# Recognition of a BrnT family toxin by a minibinder

The target, a BrnT family toxin from Actinomycetes: MWTEDSEAHIVRHGVQPSEVEQALYGRPRLRTAGRHGTTLVLGTSNEGRHLMVVVAEAADGRDFVVTARDMTDNEKRLFREKGQ

The starting minibinder, 93 residues long: SDEFREDFAKAASDVFSEEEGKELYDLAFEELDNDEEFQKVLKKAKSAKEFNKADDILAKILRKIIEEKFGEIDEKSFDDLADELFILYLRPN

Here is the predicted structure of the unmutated complex.
Amino acid sequence: MWTEDSEAHIVRHGVQPSEVEQALYGRPRLRTAGRHGTTLVLGTSNEGRHLMVVVAEAADGRDFVVTARDMTDNEKRLFREKGQ
Amino acid sequence: SDEFREDFAKAASDVFSEEEGKELYDLAFEELDNDEEFQKVLKKAKSAKEFNKADDILAKILRKIIEEKFGEIDEKSFDDLADELFILYLRPN
Repeated sequence: MWTEDSEAHIVRHGVQPSEVEQALYGRPRLRTAGRHGTTLVLGTSNEGRHLMVVVAEAADGRDFVVTARDMTDNEKRLFREKGQ
Repeated sequence: SDEFREDFAKAASDVFSEEEGKELYDLAFEELDNDEEFQKVLKKAKSAKEFNKADDILAKILRKIIEEKFGEIDEKSFDDLADELFILYLRPN
């Protein structure tokens, strides 16, 4: 799931890989198909941080993280309404 | 979309007026939609490295527009705007 490039990218934005994994694999979460083979995932870390994570599928079928950041206010509202 | 345009202008509000942020969004999206290298790289992207390449092309386009139309921007604000533009470009429309 992680590459050196993807870890460095999200750490530069103040997001730790562990927080991303918690958001991706925990509940509640909300997944929406993105463009160009991506999936946009709304979830929370164990500490309650609200994250938006973009993932994509590699040619071998494994998922990798493209980027991650804190949710916007609109994303938090959607997450509260539809997250499961 | 109008929602994405407003989201981008809000993200840019520390640096640009609402009208400037909306104009920047319109210019950047149009340029990205017409940039053959960006479209080719993004369409074929299957790894983090390839998505980062697309993001780098996007960042170069955004910086060119900002410097030509609006002036200087601090690197932190630029990085945040480039990231938001890329995310909005990937969202379903």

All structures here were predicted, and every judgment of binding was computed from them rather than measured.

The site centred on the target's strands, where T38, L40, M52, V54, A56, F64 and V66 formed a largely nonpolar surface. Polar target residues bordered it, including R35 and H36, the helical H9 and H13, and R69 and E75. The starting binder met this site mainly through helices 4 and 5 and its terminal loop. Each variant was made from, and compared with, the template, meaning the best design up to that point.

## The strand surface and its edge

L90Q changed a leucine in binder helix 5 that rested against target H36 and T38 and shared a backbone hydrogen bond with R35. Introduced into the template, the swap impaired predicted binding. Glutamine kept the backbone bond but lost the packing, which suggested that this spot suited a nonpolar side chain.

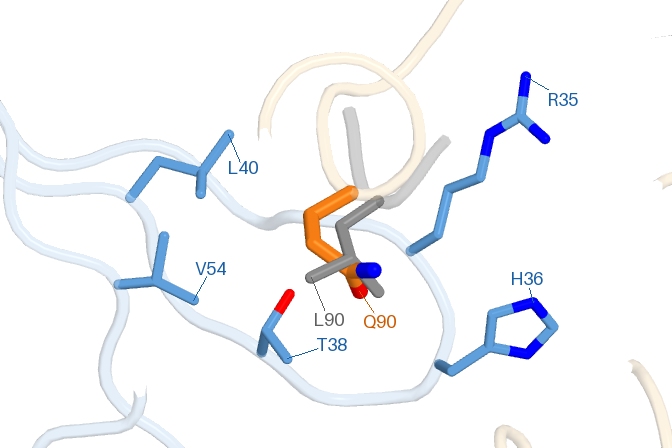
L90Q beside target R35, H36 and T38, with the old side chain gray, the new one orange and target residues blue. Here and below, any dashes link polar atoms that lie close in one sampled model; the description keeps to bonds found in a majority of the models.

L42Q + F51H altered a helix 3 leucine that touched target H36 and a helix 4 phenylalanine that lay against target T38, A56, F64 and V66. The variant was predicted to bind far worse. Binder Q42 still reached H36, while H51 lost T38 and kept its other partners. A smaller, more polar ring probably matched this patch poorly, although the effects of the two swaps could not be separated.

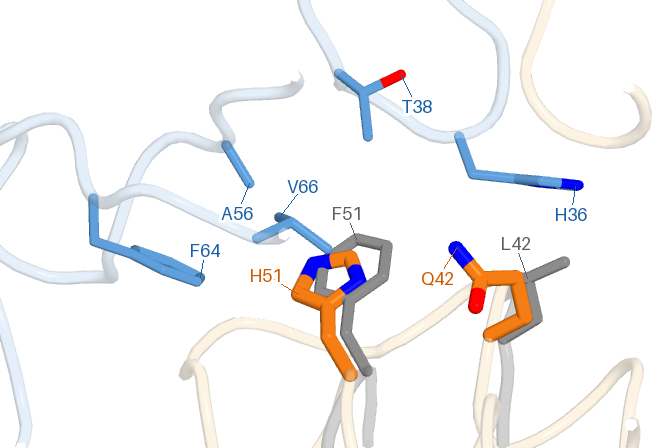
L42Q + F51H with target H36, T38, A56, F64 and V66.

## Around target H9

D55M + E84A replaced a helix 4 aspartate that grazed target H9 and a helix 5 glutamate that formed a salt bridge with target R69. Against the template, the variant won on predicted affinity, and both swaps were carried forward. Binder M55 settled against H9, while A84 had no lasting partner. Binder K10 also gained a salt bridge to target D73, and binder I87 reached target V54. Flexible, uncharged methionine may have suited the histidine's surface better than aspartate, but neither swap could be credited alone. The R69 salt bridge was evidently dispensable in this combination.

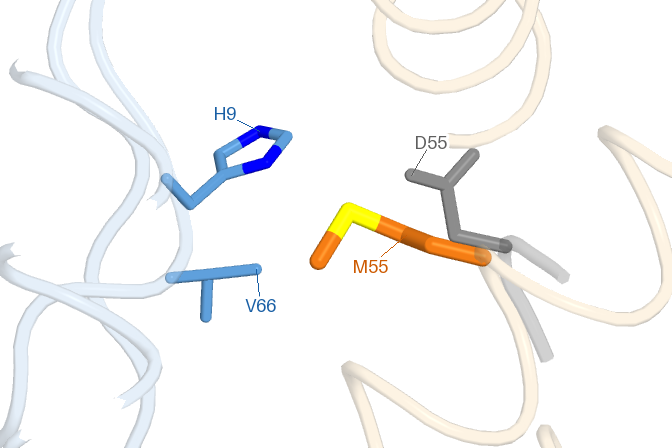
D55M with target H9 and V66.

M55W put tryptophan in place of the methionine now lying against target H9. Predicted binding moved downward. Tryptophan also touched H9, and binder R91 gained a salt bridge to target E75, so the contacts did not explain the decline. The broad, rigid ring may have been harder to accommodate.

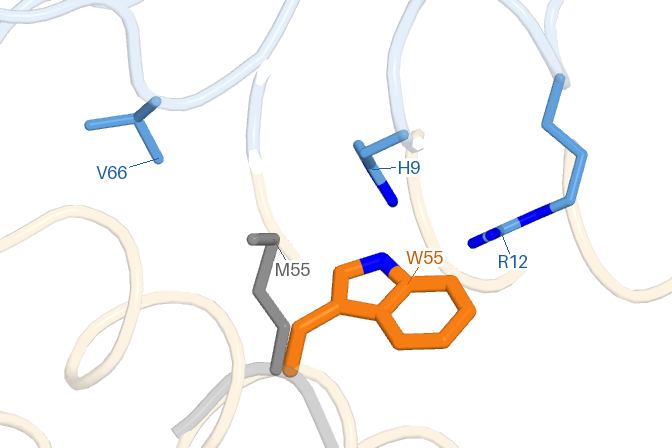
M55W with target H9, R12 and V66.

M55H + F86V replaced the same methionine along with a helix 5 phenylalanine that only brushed target V66. The modelled effect was to weaken binding greatly. Binder H55 stayed against target H9, whereas V86 made no persistent contact with the target. Histidine may have been a poor substitute for a pliable nonpolar chain, or F86 may have supported the binder's own fold.

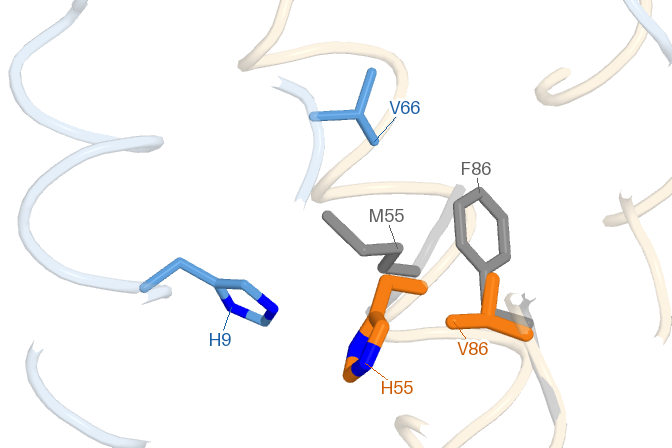
M55H + F86V with target H9 and V66.

## The R35 edge and the F64 patch of the target

P92N changed a proline in the binder's terminal loop that lightly touched target A33, G34 and R35. With this swap made, the template remained the better predicted binder. Asparagine added a hydrogen bond to R35 involving the backbone. Losing proline's restraint on the loop may have cost more than that bond returned.

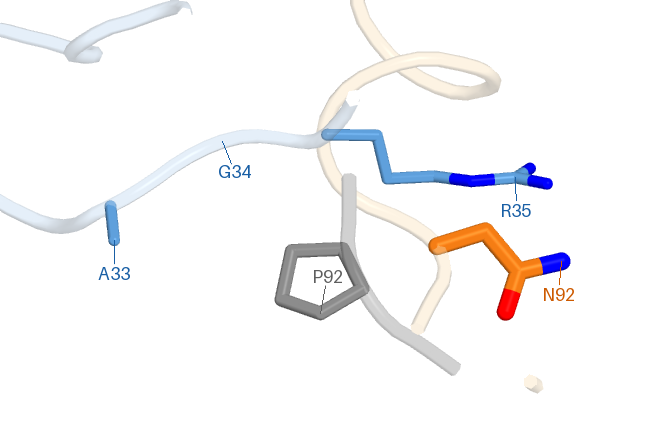
P92N with target A33, G34 and R35.

F51Y + D79W added a hydroxyl to the ring covering target T38, A56, F64 and V66, and replaced a helix 5 aspartate at the fringe of target H13. Placed in the template, the pair reduced predicted binding. Binder Y51 kept the ring's partners and hydrogen-bonded to the backbone of target H36, while binder W79 leaned on target R12. The salt bridge from binder K10 to target D73 disappeared. That loss, the cost of removing water from the hydroxyl, or tryptophan's bulk could each have contributed.

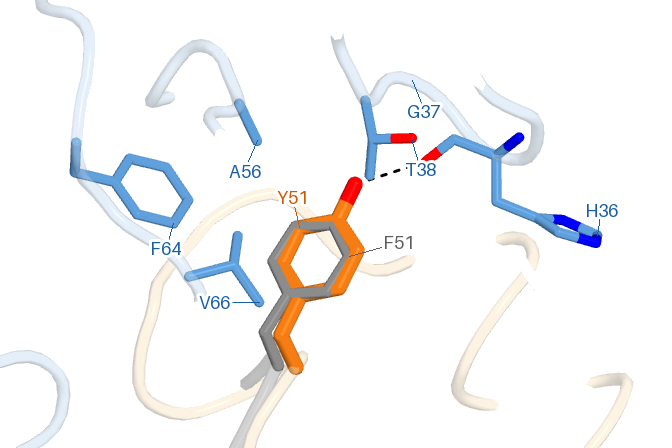
F51Y with target H36, T38, A56, F64 and V66.

K46Y + F51V changed a binder loop lysine that skimmed target E57, A58, A59 and F64, together with the phenylalanine on the F64 patch. The variant was predicted to bind much worse, and no reliable bound arrangement emerged. Valine was plausibly too short to span the patch, although the loop swap may have shared the blame.

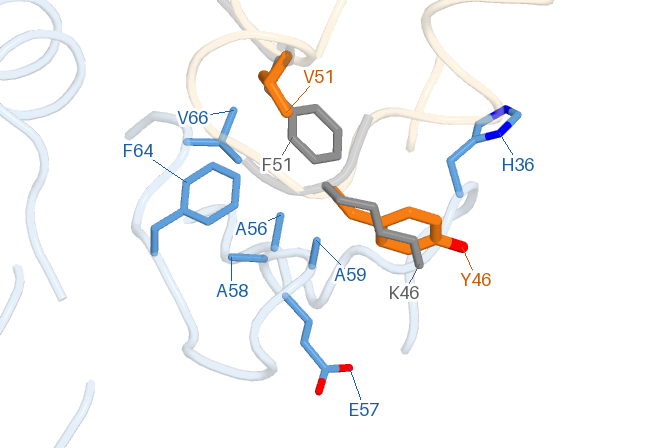
K46Y + F51V with target A56, E57, A58, A59, F64 and V66.

L90F + P92I enlarged the leucine that touched target T38 and bonded to the R35 backbone, and replaced the proline beside target A33 to R35. Against the template, the variant lost heavily on computed affinity. Its placement was too uncertain for contacts to be read. Crowding by the new ring and a loosened terminal loop were both possible causes.

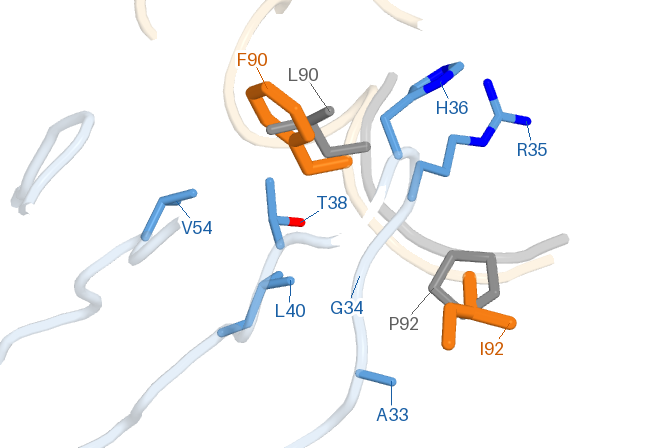
L90F + P92I with target A33, G34, R35, H36 and T38.

F51Y + R91L altered the ring on the F64 patch and a binder loop arginine that lay against target L40. The predicted direction of binding was downward. Tyrosine again bonded to the backbone of target H36 and leucine retained L40, but binder I87 lost its contact with target M52. Both tyrosine variants had now fallen short, hinting that the hydroxyl did not pay its way, though each carried a second swap.

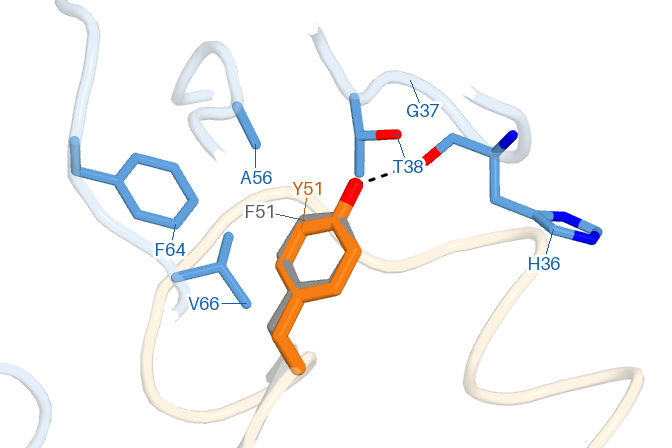
F51Y with target H36, G37, T38, A56, F64 and V66.

## The polar border from target T67 to R77

K43M + D83Y replaced a helix 3 lysine in faint contact with target H36 and a helix 5 aspartate that hydrogen-bonded to target H9 and T67 while resting against H13 and T67. Together the swaps sharply weakened predicted binding. Binder M43 stayed peripheral. Binder Y83 touched H9, H13 and T67 and bonded to T67 and the backbone of target A68. Elsewhere, binder K10, I87 and L90 lost their contacts with target D73, V54 and T38, respectively. The large ring may have gained its local contacts by displacing the rest of helix 5.

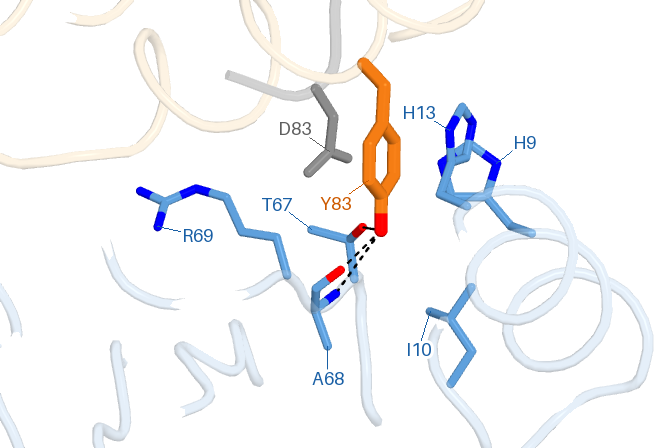
D83Y with target H9, H13, T67 and A68.

D83N turned the same aspartate, with its bonds to target H9 and T67, into a neutral amide of similar size. With this swap, the template was outperformed in predicted binding, and the variant took its place. Asparagine gave up the H9 bond, kept H13 and the T67 bond, and bonded to the backbone of target A68. Binder R91 also regained its salt bridge to target E75. Unlike charged aspartate, asparagine can donate a side-chain hydrogen bond to a backbone carbonyl. Tyrosine had reached A68 too, so the likely advantage lay in doing so without disturbing neighbouring packing.

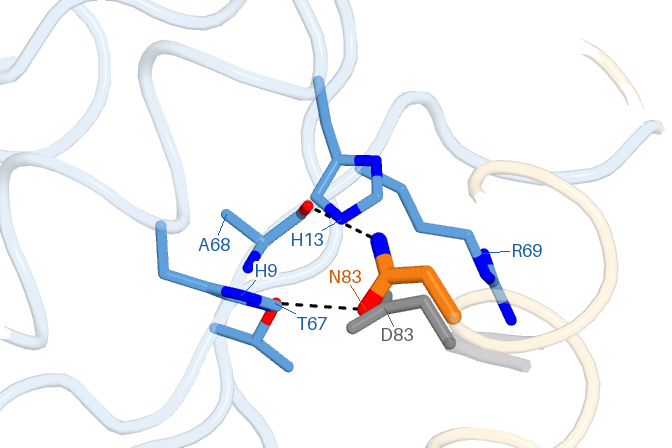
D83N with target H9, H13, T67, A68 and R69.

D7H changed a helix 1 aspartate that touched and hydrogen-bonded to target T72 and N74, close to the like charge of target E75. In the new template, this swap impaired predicted binding. Histidine kept only the packing against T72, and binder E3 and D80 lost contacts with target N74 and H13, respectively. Aspartate's hydrogen bonds apparently outweighed any repulsion from E75.

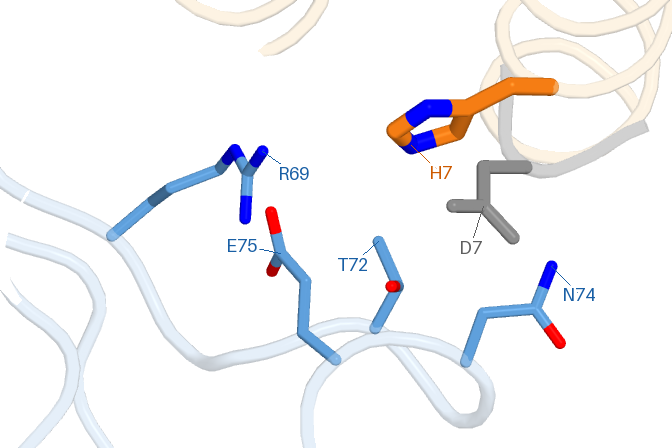
D7H with target T72, N74 and E75.

E3I + R91K replaced a helix 1 glutamate that touched target N74 and paired with R77, and the loop arginine that touched target L40 and paired with E75. The variant came out ahead on predicted affinity and became the template. Binder I3 scarcely reached N74 and had no salt bridge. Binder K91 preserved arginine's contacts but sat near the positive charge of target R69. These contacts did not account for the gain, and neither swap was tested alone.

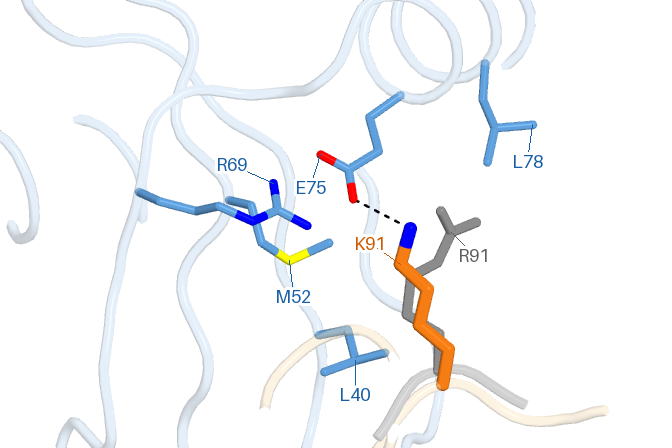
R91K with target L40, M52, R69 and E75.

## The surface around target T38 and V66

F51H, this time alone, replaced the phenylalanine lying across target T38, A56, F64 and V66. The variant was predicted to bind far worse. The binder adopted a different placement, in which H51 merely grazed target A33. This isolated swap suggested that the nonpolar ring helped hold the whole binder in position.

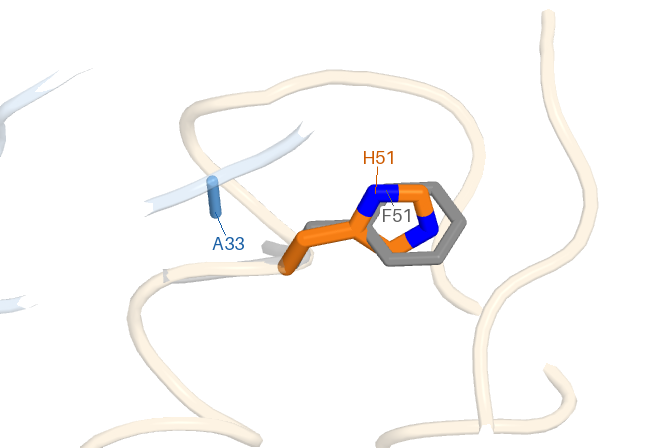
F51H near target A33, with the old binder laid onto the new pose.

F51V + L90Q changed that same phenylalanine and the leucine beside target R35 and T38. Predicted binding fell steeply, and the binder could not be placed with confidence. The swaps probably removed nonpolar packing from both helices 4 and 5, in keeping with the earlier results at these positions.

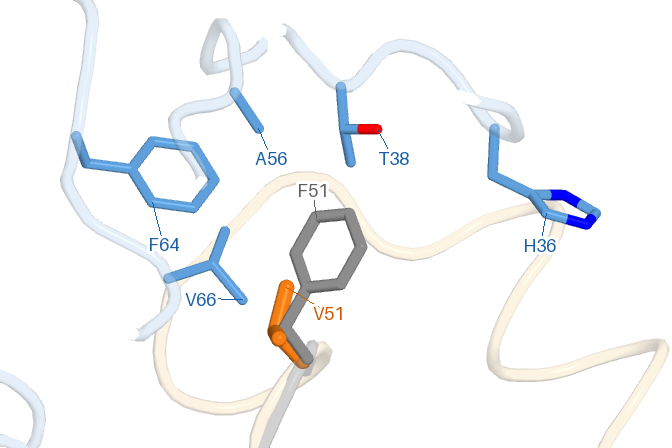
F51V with target H36, T38, A56, F64 and V66, the variant laid onto the earlier design's pose.

## The interface as a whole

The best design carried E3I + D55M + D83N + E84A + R91K. It was predicted to bind far better than the starting design, and its interface was modelled with confidence.

Its sequence: SDIFREDFAKAASDVFSEEEGKELYDLAFEELDNDEEFQKVLKKAKSAKEFNKAMDILAKILRKIIEEKFGEIDEKSFDDLANALFILYLKPN

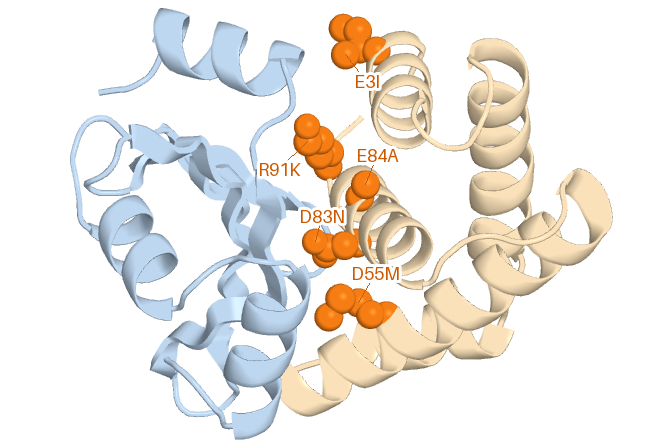
The final complex, with the target pale blue, the binder pale orange and the side chains that differ from the start as orange spheres.

The predictions favored a nonpolar centre over the target's strands, with phenylalanine at binder position 51 and leucine at 90. Binder L42, A48 and I87 added packing but were never varied, and binder Y89 and L90 held target R35 through backbone hydrogen bonds. Against target H9, flexible methionine was the preferred residue among those tried at binder position 55.

Along the polar border, the predictions favored compact hydrogen-bonding side chains: asparagine at binder position 83 for target T67 and A68, and aspartate at position 7 for target T72 and N74. Binder K10, D79 and K91 supplied charges opposite to target D73, R12 and E75, and proline was preferred at binder position 92.

They disfavored histidine at binder positions 7 and 51, tryptophan at 55, glutamine at 90 and asparagine at 92. Paired swaps also cautioned, less directly, against valine or tyrosine at 51 and large rings at 79, 83 or 90. An added hydrogen bond did not by itself raise predicted affinity, and it appeared most useful when the surrounding nonpolar packing stayed intact.